Engineer: The target is a DUF4878 domain-containing protein from Streptomyces, its residues written without a prefix: MQRRQLVTAISAALLLSACGSSNGSDSIEEAKKGARNAVESYVDALNSRDADHLIEVGGVPDDSRARREAGRILADKGGRGLSITEVQIDLDMGPDAGSAKLTAKEKSGRTTQDSFSVVRVHGTWHLTVFTDRPAPSGKSTSSTE

The starting antibody Fv, numbered sequentially along its heavy (H:) and light (L:) chains, is: VH: QVQLVQSGAEVKKPGASVKVSCKASGYTFTDLSFHWVRQAPGQGLEYMGWIDGANGKTNYAQKFQGRVTMTRDTSISTVYMEVRRLRSDDTAVYYCATLNYLEGVWGQGTLVTVSS VL: DIVMTQSPSSLSASVGDRVTITCRASQNINNFLHWYQHEPGKAPKLLIYAANYLEGGVTSRFSGSGSGTDFTLTISTLQPEDFATYYCLQLHKSPHTFGGGTKVDIK

The predicted pose of the binder on its target:
């Protein structure tokens, strides 16, 4: 017997309402909402130290590279009790890309500002916070010493 | 797993118009953005512009502004690209694609030949 | 428009060679870069997205590196099926732009 069956059954009130015809043009403001939600999800993932959620928000394949980078991001920025004070979205890179500026306050009282690229993949907005820098070609820089 | 299927090859005379279709399947059409790219014989890939599947907004590369029109029909999951006032140097294979940061899926291409 | 300068425009190589192809962007494009393999008569095939992520089903002989303005595609051990033309594509700003292509021919 799976615990997820009970949770799925409770949330199975999916609104399978018939979507209207395809005249539902999204406004620029609706796209900005999606990008803003991605930033909010990122902050939540950081505060809760949730690597799964972080990878999901980043929109990258869930592989060992992503897991390693998620661990580094959380070690650096996780668990700081961030409270968002402002999110500014600029969708200037075509239909599926833009930038976000985040202003947040740490539990310590420090104010932080970060900037991200935001991307839409299949209608879902993500933050490009996974840069994935594999080891340099030729292995480490100390190899020549 | 998006799949893009384009209309068949066309032969046109200078001054005519051509309208190429691209039918999407395997994903929700209104969640996709569609890009058009062409390749003339012996040339590289040339970007033409995009249309948003959700709202039908378009952006055309400067070279094609005023001659190209992109439209969509969400009821049949299809985008269209029309080139007017064709010239012989519009002879090319025309591709539709779904391009984004994480993905690049292409149609099979449509050869348009413009000859007198 | 962002100009993508791809080098070399062509090269000759033997099976087993290591091949390196570069693209330089006229301005910072972060990691918003694709690499494509293209054979005449076929659709372009995505090899690398986000500058250094390998597309599913693509052989690990291909790898990408770089960010900002300088990018490299590497084929570690060239195989007969790798003789094609390769393109970079920037997805940072509209209109998106391709590099001029690199034709890889058998020596």
């Amino acid at each position: 017997m799976q615990r997820r069956q009970l949770v799925t059954a409770i949330s199975a009130a999916l609104l399978l309402s018939a979507c209207g015809s395809s005249n539902g043009s999204d406004s620029i403001e609706e796209a900005k909402k999606g990008a803003r939600n991605a930033v909010e999800s990122y902050v939540d993932a950081l505060n809760s130290r949730d690597a799964d959620h972080l990878i999901e928000v980043g929109g990258v394949p869930d592989d060992s590279r992503a897991r390693r980078e998620a661990g580094r991001i959380l070690a650096d920025k996780g668990g700081r009790g961030l409270s968002i004070t402002e999110v500014q979205i600029d969708l200037d890179m075509g239909p599926d890309a833009g930038s976000a500026k985040l202003t947040a306050k740490e539990k310590s009282g420090r104010t932080t500002q970060d900037s991200f690229s935001v991307v839409r993949v299949h209608g879902t907005w993500h933050l490009t916070v996974f840069t994935d820098r594999p080891a340099p070609s030729g292995k480490s820089t100390s190899s020549t010493e | 797993q998006v799949q893009l299927v384009q209309s068949g090859a066309e032969v046109k005379k200078p001054g005519a118009s051509v309208k190429v279709s691209c039918k999407a399947s395997g994903y929700t059409f209104t969640d996709l953005s569609f890009h058009w790219v062409r390749q003339a014989p012996g040339q590289g890939l040339e970007y033409m512009g995009w249309i948003d599947g959700a709202n039908g907004k378009t952006n055309y590369a400067q070279k094609f502004q005023g001659r190209v029109t992109m439209t969509r029909d969400t009821s049949i999951s299809t985008v269209y690209m029309e080139v007017r006032r064709l010239r012989s140097d519009d002879t090319a294979v025309y591709y539709c694609a779904t391009l984004n940061y994480l993905e690049g899926v292409w149609g099979q291409g449509t050869l348009v030949t413009v000859s007198s | 428009d962002i100009v993508m300068t791809q080098s070399p425009s062509s090269l000759s190589a033997s099976v087993g060679d290591r091949v390196t192809i570069t693209c330089r962007a006229s301005q910072n494009i972060n990691n918003f870069l694709h690499w494509y393999q293209h054979e005449p008569g076929k659709a372009p095939k995505l090899l690398i997205y986000a500058a250094n992520y390998l597309e599913g089903g693509v052989t690990s002989r291909f790898s990408g590196s770089g960010s900002g303005t300088d990018f490299t595609l590497t084929i570690s051990t060239l195989q007969p099926e790798d003789f094609a033309t390769y393109y970079c594509l920037q997805l940072h700003k509209s209109p998106h732009t391709f590099g001029g292509g690199t034709k890889v021919d058998i020596k």

Analyst: Every structure and binding effect here is a model's prediction, not an experimental finding.

Engineer: In CDR-H3, H:Y101 packs against V119 and T128, while H:E103 touches and hydrogen-bonds to H122. Can you tell me whether H:Y101L with H:E103V improves affinity?

Analyst: No, predicted affinity drops sharply, and the design has no reliable pose. Losing an aromatic ring or a hydrogen-bonding group could each be responsible.

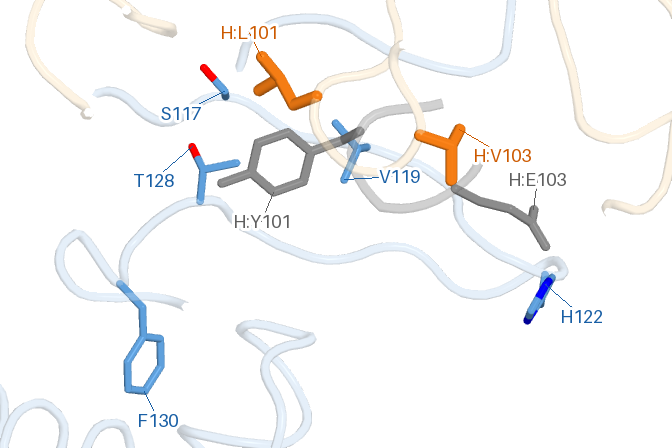
H:Y101L and H:E103V near V119, H122 and T128, with old side chains gray, new ones orange and target residues blue. Only one of the repeated predictions is pictured each time, with dashes for its possible hydrogen bonds; the description keeps to bonds found in a majority of the models.

Engineer: H:D52 in CDR-H2 rests against P95 and forms a salt bridge with R120. If H:D52Y were the only difference from the parent, would binding remain the same?

Analyst: No, it is predicted to fall steeply, leaving the placement uncertain. Tyrosine cannot supply the negative charge that pairs with R120, and it may be too large here.

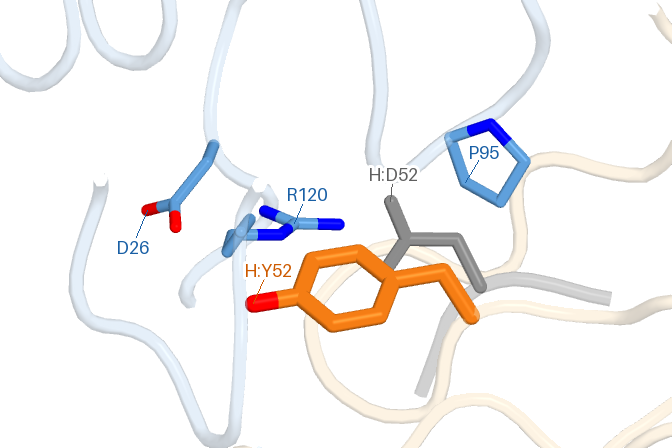
H:D52Y laid onto the parent's pose, near P95 and R120.

Engineer: H:Y101 lies on V119 and T128, and its neighbor H:L102 on V121. What is the expected affinity change for H:Y101W with H:L102A?

Analyst: A large decrease, with no dependable pose. Tryptophan may crowd the tyrosine's site, and alanine offers V121 little hydrophobic surface, but I can't separate the two effects.

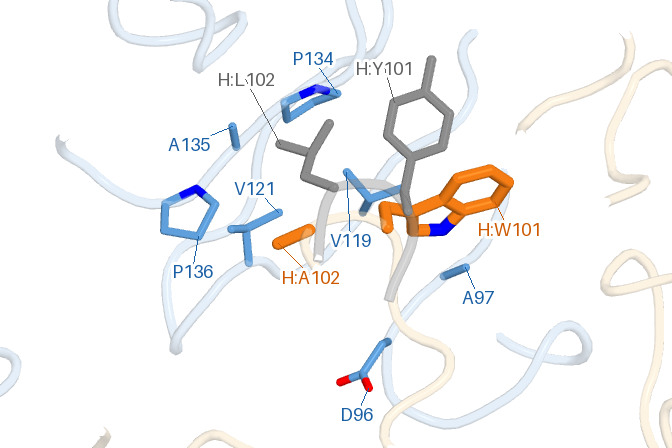
H:Y101W and H:L102A with V119 and V121.

Engineer: L:N52 in CDR-L2 only grazes R65, T131, D132 and P134. Does L:N52E improve affinity?

Analyst: No, modelled affinity drops a long way, and the pose becomes doubtful. Such light contacts don't explain that well. Despite the nearby arginine, a longer, acidic side chain might sit badly beside D132.

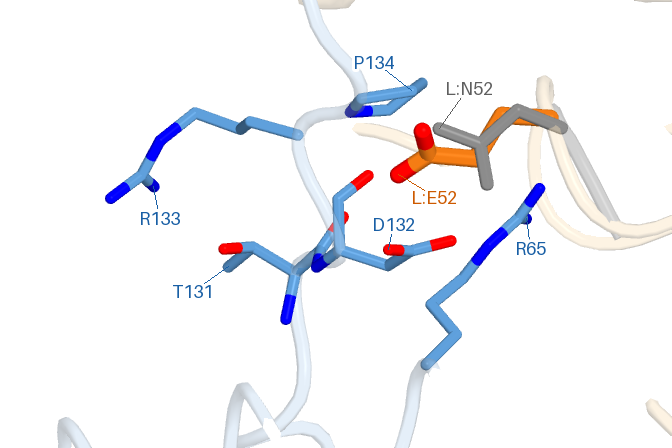
L:N52E overlaid on the parent's pose, near R65, T131 and D132.

Engineer: H:S33 in CDR-H1 sits against P95 and hydrogen-bonds to D96. With H:S33H alone, would binding stay the same?

Analyst: No, the prediction is much weaker binding, without a trustworthy pose. Serine probably fits close to this target loop, where an imidazole ring has too little room.

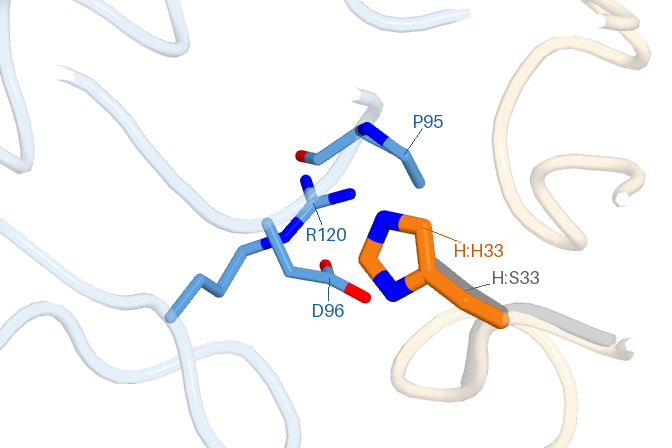
H:S33H placed on the parent's pose, beside P95 and D96.

Engineer: H:Y27, also in CDR-H1, packs against H122 and hydrogen-bonds to its backbone. What change is expected for H:Y27F?

Analyst: A large decrease in affinity, and the binder cannot be placed with confidence. Only the hydroxyl is removed, which suggests that a polar tip matters beside H122.

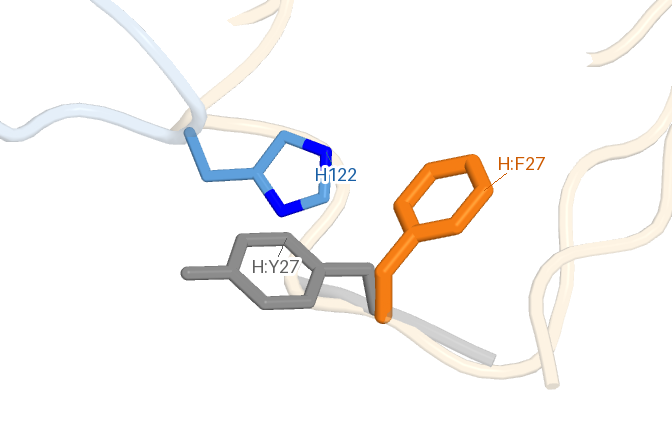
H:Y27F laid onto the parent's pose, next to H122.

Engineer: Does H:Y27P, replacing that same tyrosine against H122, improve affinity?

Analyst: No, predicted affinity falls heavily, again with no reliable pose. Proline has neither the reach nor the hydrogen-bonding group, and it may also distort the CDR backbone.

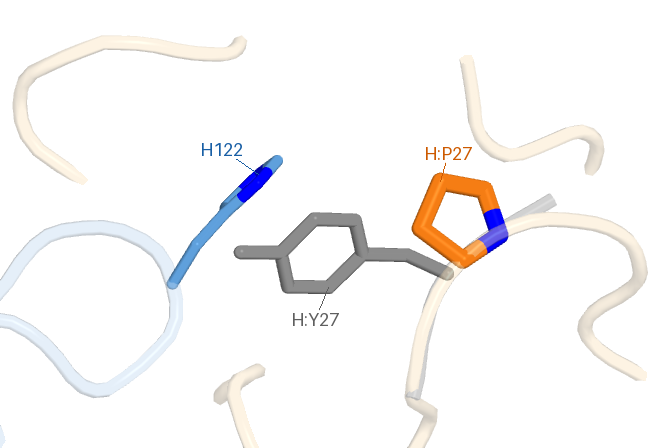
H:Y27P overlaid on the parent's pose, with H122.

Engineer: Back to H:D52, which touches P95 and pairs with R120. Would H:D52W leave binding unchanged?

Analyst: No, computed binding is far weaker and the pose is unresolved. Both aromatic replacements remove the charge and add bulk, so either could be the cause.

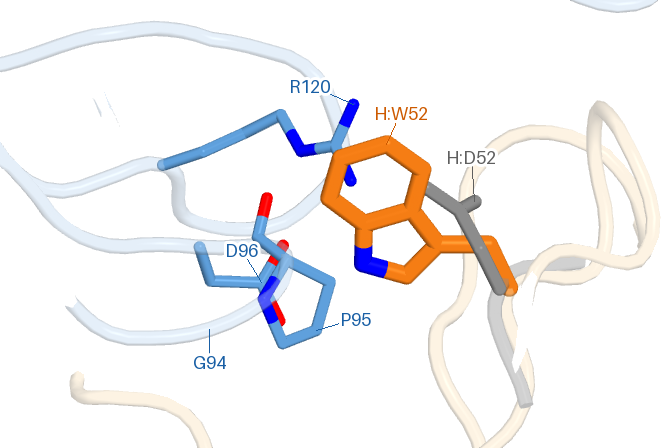
H:D52W placed on the parent's pose, near P95, D96 and R120.

Engineer: H:L32 in CDR-H1 makes only glancing contact with H122. What is the expected affinity change for H:L32E?

Analyst: An increase, so this design becomes the parent. H:E32 packs against H122 and hydrogen-bonds to it, and a carboxylate plausibly suits the imidazole better than leucine does. The pose also shifts: L:N52 gains a hydrogen bond to R65, and H:W50 loses contact with G94. The gain may therefore not be purely local.

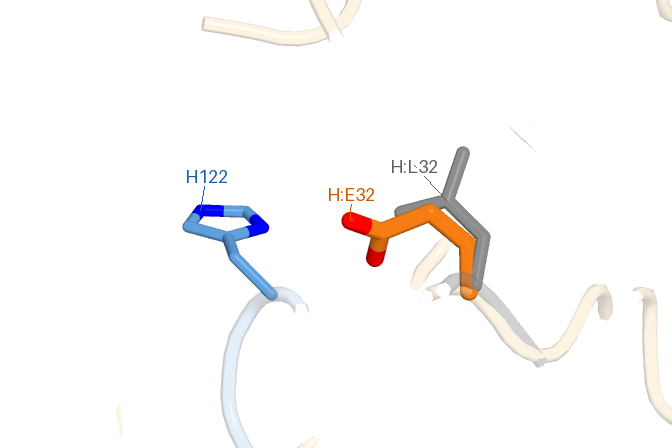
H:L32E beside H122.

Engineer: In this parent, H:S33 still contacts P95 and hydrogen-bonds to D96. Does H:S33R improve affinity?

Analyst: No, predicted affinity drops sharply, with no convincing pose. Arginine could in principle pair with D96, but it is long and would bring positive charge near R120. Together with the histidine result, this points to a shortage of space.

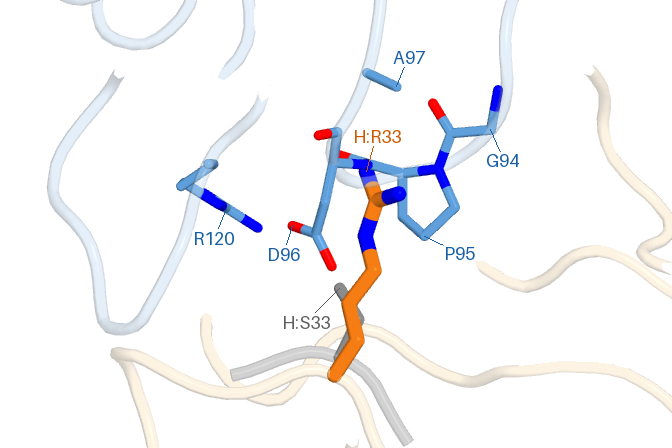
H:S33R laid onto the parent's pose, near P95, D96 and R120.

Engineer: H:Y27 now just packs against H122, and H:W50 in CDR-H2 against P95. If H:Y27F and H:W50R were the only differences, would binding remain the same?

Analyst: No, it is predicted to decrease greatly, and the placement is uncertain. H:Y27F was already costly alone in the starting design, so H:W50R can't be judged separately, although it does remove an aromatic face well suited to proline.

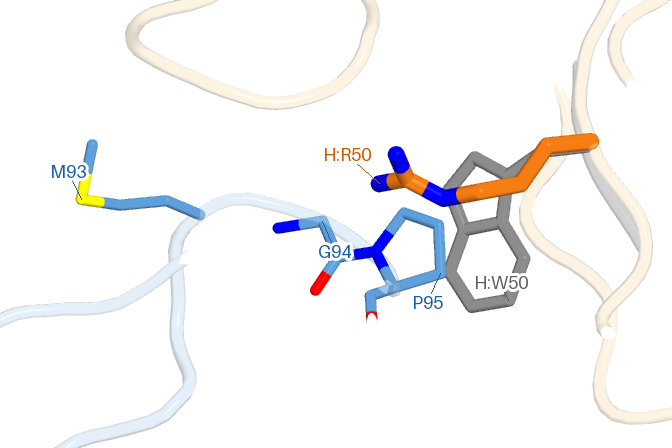
H:W50R overlaid on the parent's pose, near M93, G94 and P95.

Engineer: H:N100 in CDR-H3 rests on V121. L:N52 now hydrogen-bonds to R65 and the backbone of T131. What is expected for H:N100K with L:N52D?

Analyst: A large decrease in affinity, with no dependable pose. Lysine puts a charge by a hydrophobic valine, and aspartate loses the amide's hydrogen-bond donor. Either may matter, though both designs with an acid at L:52 fare badly.

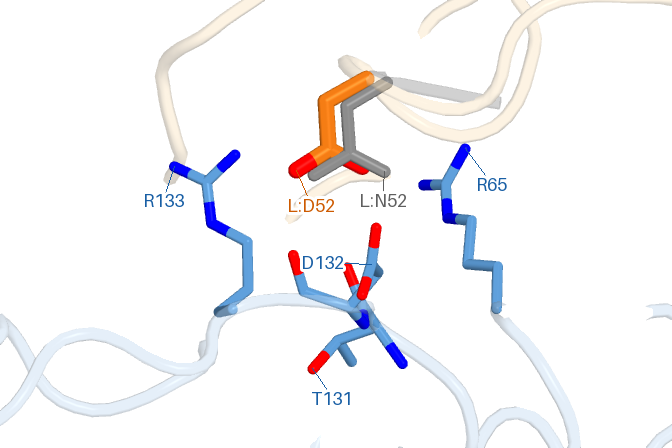
L:N52D placed on the parent's pose, near R65, T131 and D132.

Engineer: H:L102 packs against G59 and V121, while L:N31 in CDR-L1 merely brushes F130 and T131. Do H:L102F and L:N31T together improve affinity?

Analyst: Yes, predicted affinity improves greatly, and both mutations carry forward. H:F102 keeps G59 and V121 and also reaches V119 and H126. L:T31 has no persistent target contact, and elsewhere L:Y53 picks up packing against P61. The larger ring probably covers a mostly hydrophobic patch more fully, though neither mutation is isolated.

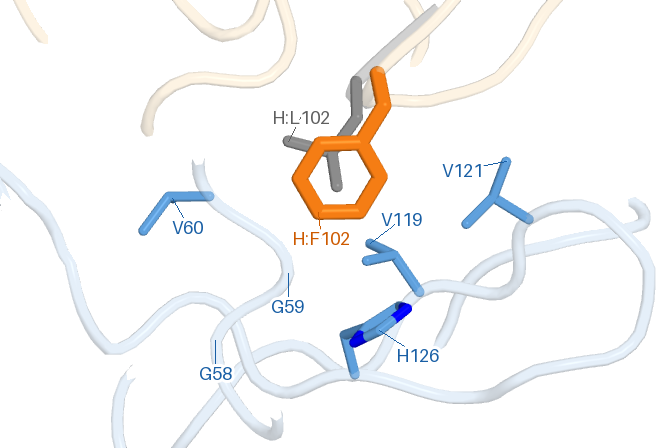
H:L102F among G59, V119, V121 and H126.

Engineer: L:N30 in CDR-L1 now only skims S117, as L:H96 in CDR-L3 does M93. With L:N30Q and L:H96F, would binding stay the same?

Analyst: No, it is predicted to increase, making this the new parent. L:Q30 hydrogen-bonds to S117, perhaps because its extra methylene brings the amide within reach. L:F96 lies only lightly against M93 and P95.

Elsewhere, H:H35 gains packing against P95, and L:S94 forms a backbone-to-backbone hydrogen bond with M93. H:E103 stops packing against H122, and L:Y53 loses a hydrogen bond to the F130 backbone. The credit belongs to the pair.

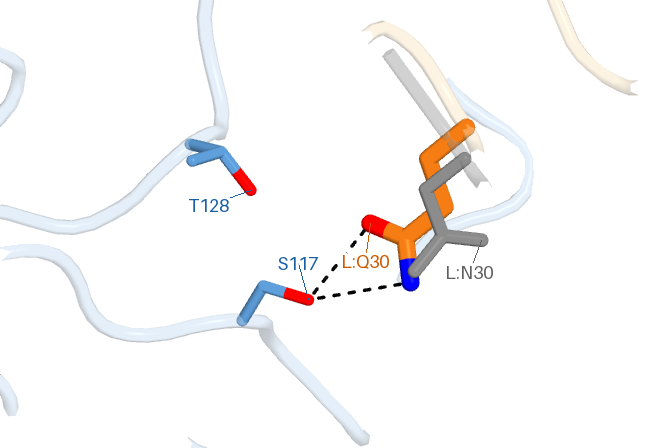
L:N30Q with S117 and T128.

Engineer: H:Y27 lies against H122, and nearby H:D31 against H122 and G123. What is the expected affinity change for H:Y27R with H:D31N?

Analyst: None to speak of, so the parent stays. H:R27 touches and hydrogen-bonds to H122, and H:N31 keeps the aspartate's contacts. L:T31 gains contact with T131 and L:Y53 recovers its bond to F130, but H:E32 no longer packs against H122, so the changes may cancel. Unlike phenylalanine and proline, arginine has a polar tip, which may be why it is tolerated in this setting.

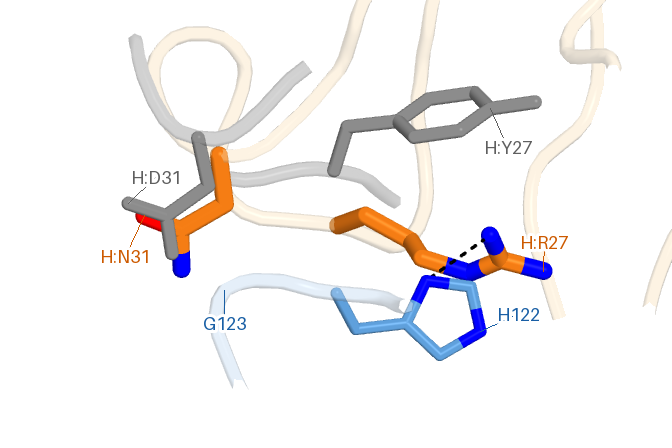
H:Y27R and H:D31N beside H122 and G123.

Engineer: H:Y101 packs against V119 and T128, and L:S94 in CDR-L3 has its backbone bond with M93. Do H:Y101F and L:S94I improve affinity?

Analyst: No, predicted affinity is steady, and neither is kept. H:F101 retains both contacts and adds T131, which L:Y53 also reaches. L:I94 packs against G94 in place of the M93 bond, and H:S33 loses its bond to D96. At H:101, a six-membered aromatic ring seems to matter more than the hydroxyl.

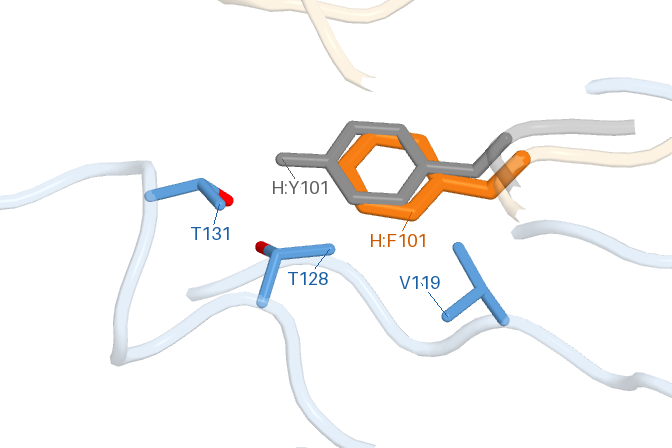
H:Y101F with V119, T128 and T131.

Engineer: H:D31 contacts H122 and G123, while H:A54 in CDR-H2 hardly reaches S27. If H:D31S and H:A54D were the only differences, would binding remain the same?

Analyst: Yes, it is predicted to stay about the same, and the parent is retained. H:S31 only grazes H122 and G123, and H:D54 only grazes S21 and S27. Both positions probably lie at the rim, where these changes count for little.

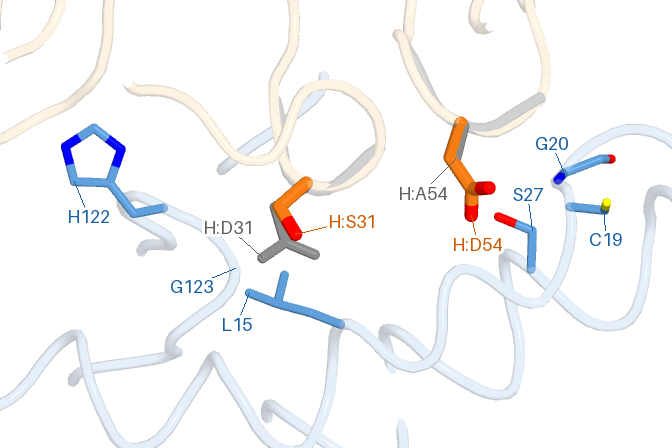
H:D31S and H:A54D, with the parent laid onto the new pose, near S27, H122 and G123.

Engineer: Which design is best overall?

Analyst: The one carrying H:L32E, H:L102F, L:N30Q, L:N31T and L:H96F. It is predicted to bind far better than the starting design, with a confidently modelled interface. Its sequence is: VH: QVQLVQSGAEVKKPGASVKVSCKASGYTFTDESFHWVRQAPGQGLEYMGWIDGANGKTNYAQKFQGRVTMTRDTSISTVYMEVRRLRSDDTAVYYCATLNYFEGVWGQGTLVTVSS VL: DIVMTQSPSSLSASVGDRVTITCRASQNIQTFLHWYQHEPGKAPKLLIYAANYLEGGVTSRFSGSGSGTDFTLTISTLQPEDFATYYCLQLHKSPFTFGGGTKVDIK

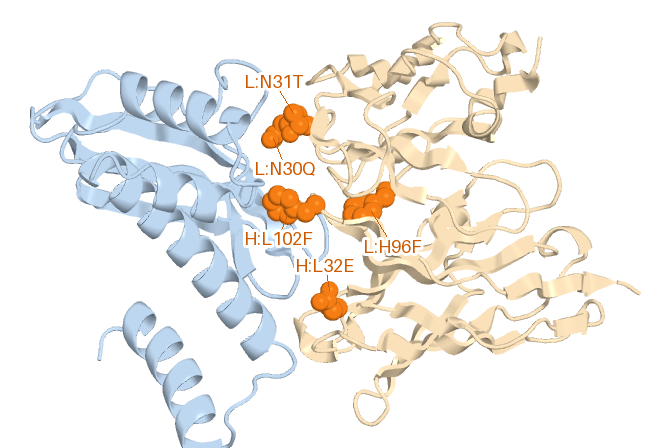
The whole final complex, with the target pale blue, the binder pale orange and the side chains that differ from the start as orange spheres.

Engineer: What does this target want from a binder?

Analyst: The predictions favor aromatic cover over the strand residues V119 and V121. That means tyrosine or phenylalanine at H:101 and phenylalanine at H:102, with H:N100 and L:F32 alongside.

Around H122 they favor hydrogen-bonding side chains: glutamate at H:32 and H:103, and a long, polar-tipped residue such as tyrosine at H:27. H:31 appears more forgiving.

At the loop from M93 to D96, the best design keeps a small serine at H:33, rings against P95 from H:H35 and H:W50, and contacts to M93 from L:H92 and the L:S94 backbone. Further out, neutral amides at L:Q30 and L:N52 bond to S117 and R65, while L:Y53 covers V60, P61 and R65.

The predictions argue against bulk at H:33, phenylalanine or proline at H:27, and acids at L:52. They also disfavor large aromatics at H:52, even though the aspartate's salt bridge to R120 is not among the best design's contacts. Designs that shrink H:101 to leucine or H:102 to alanine are predicted to bind much more weakly too, though each carries a second mutation that may share the blame.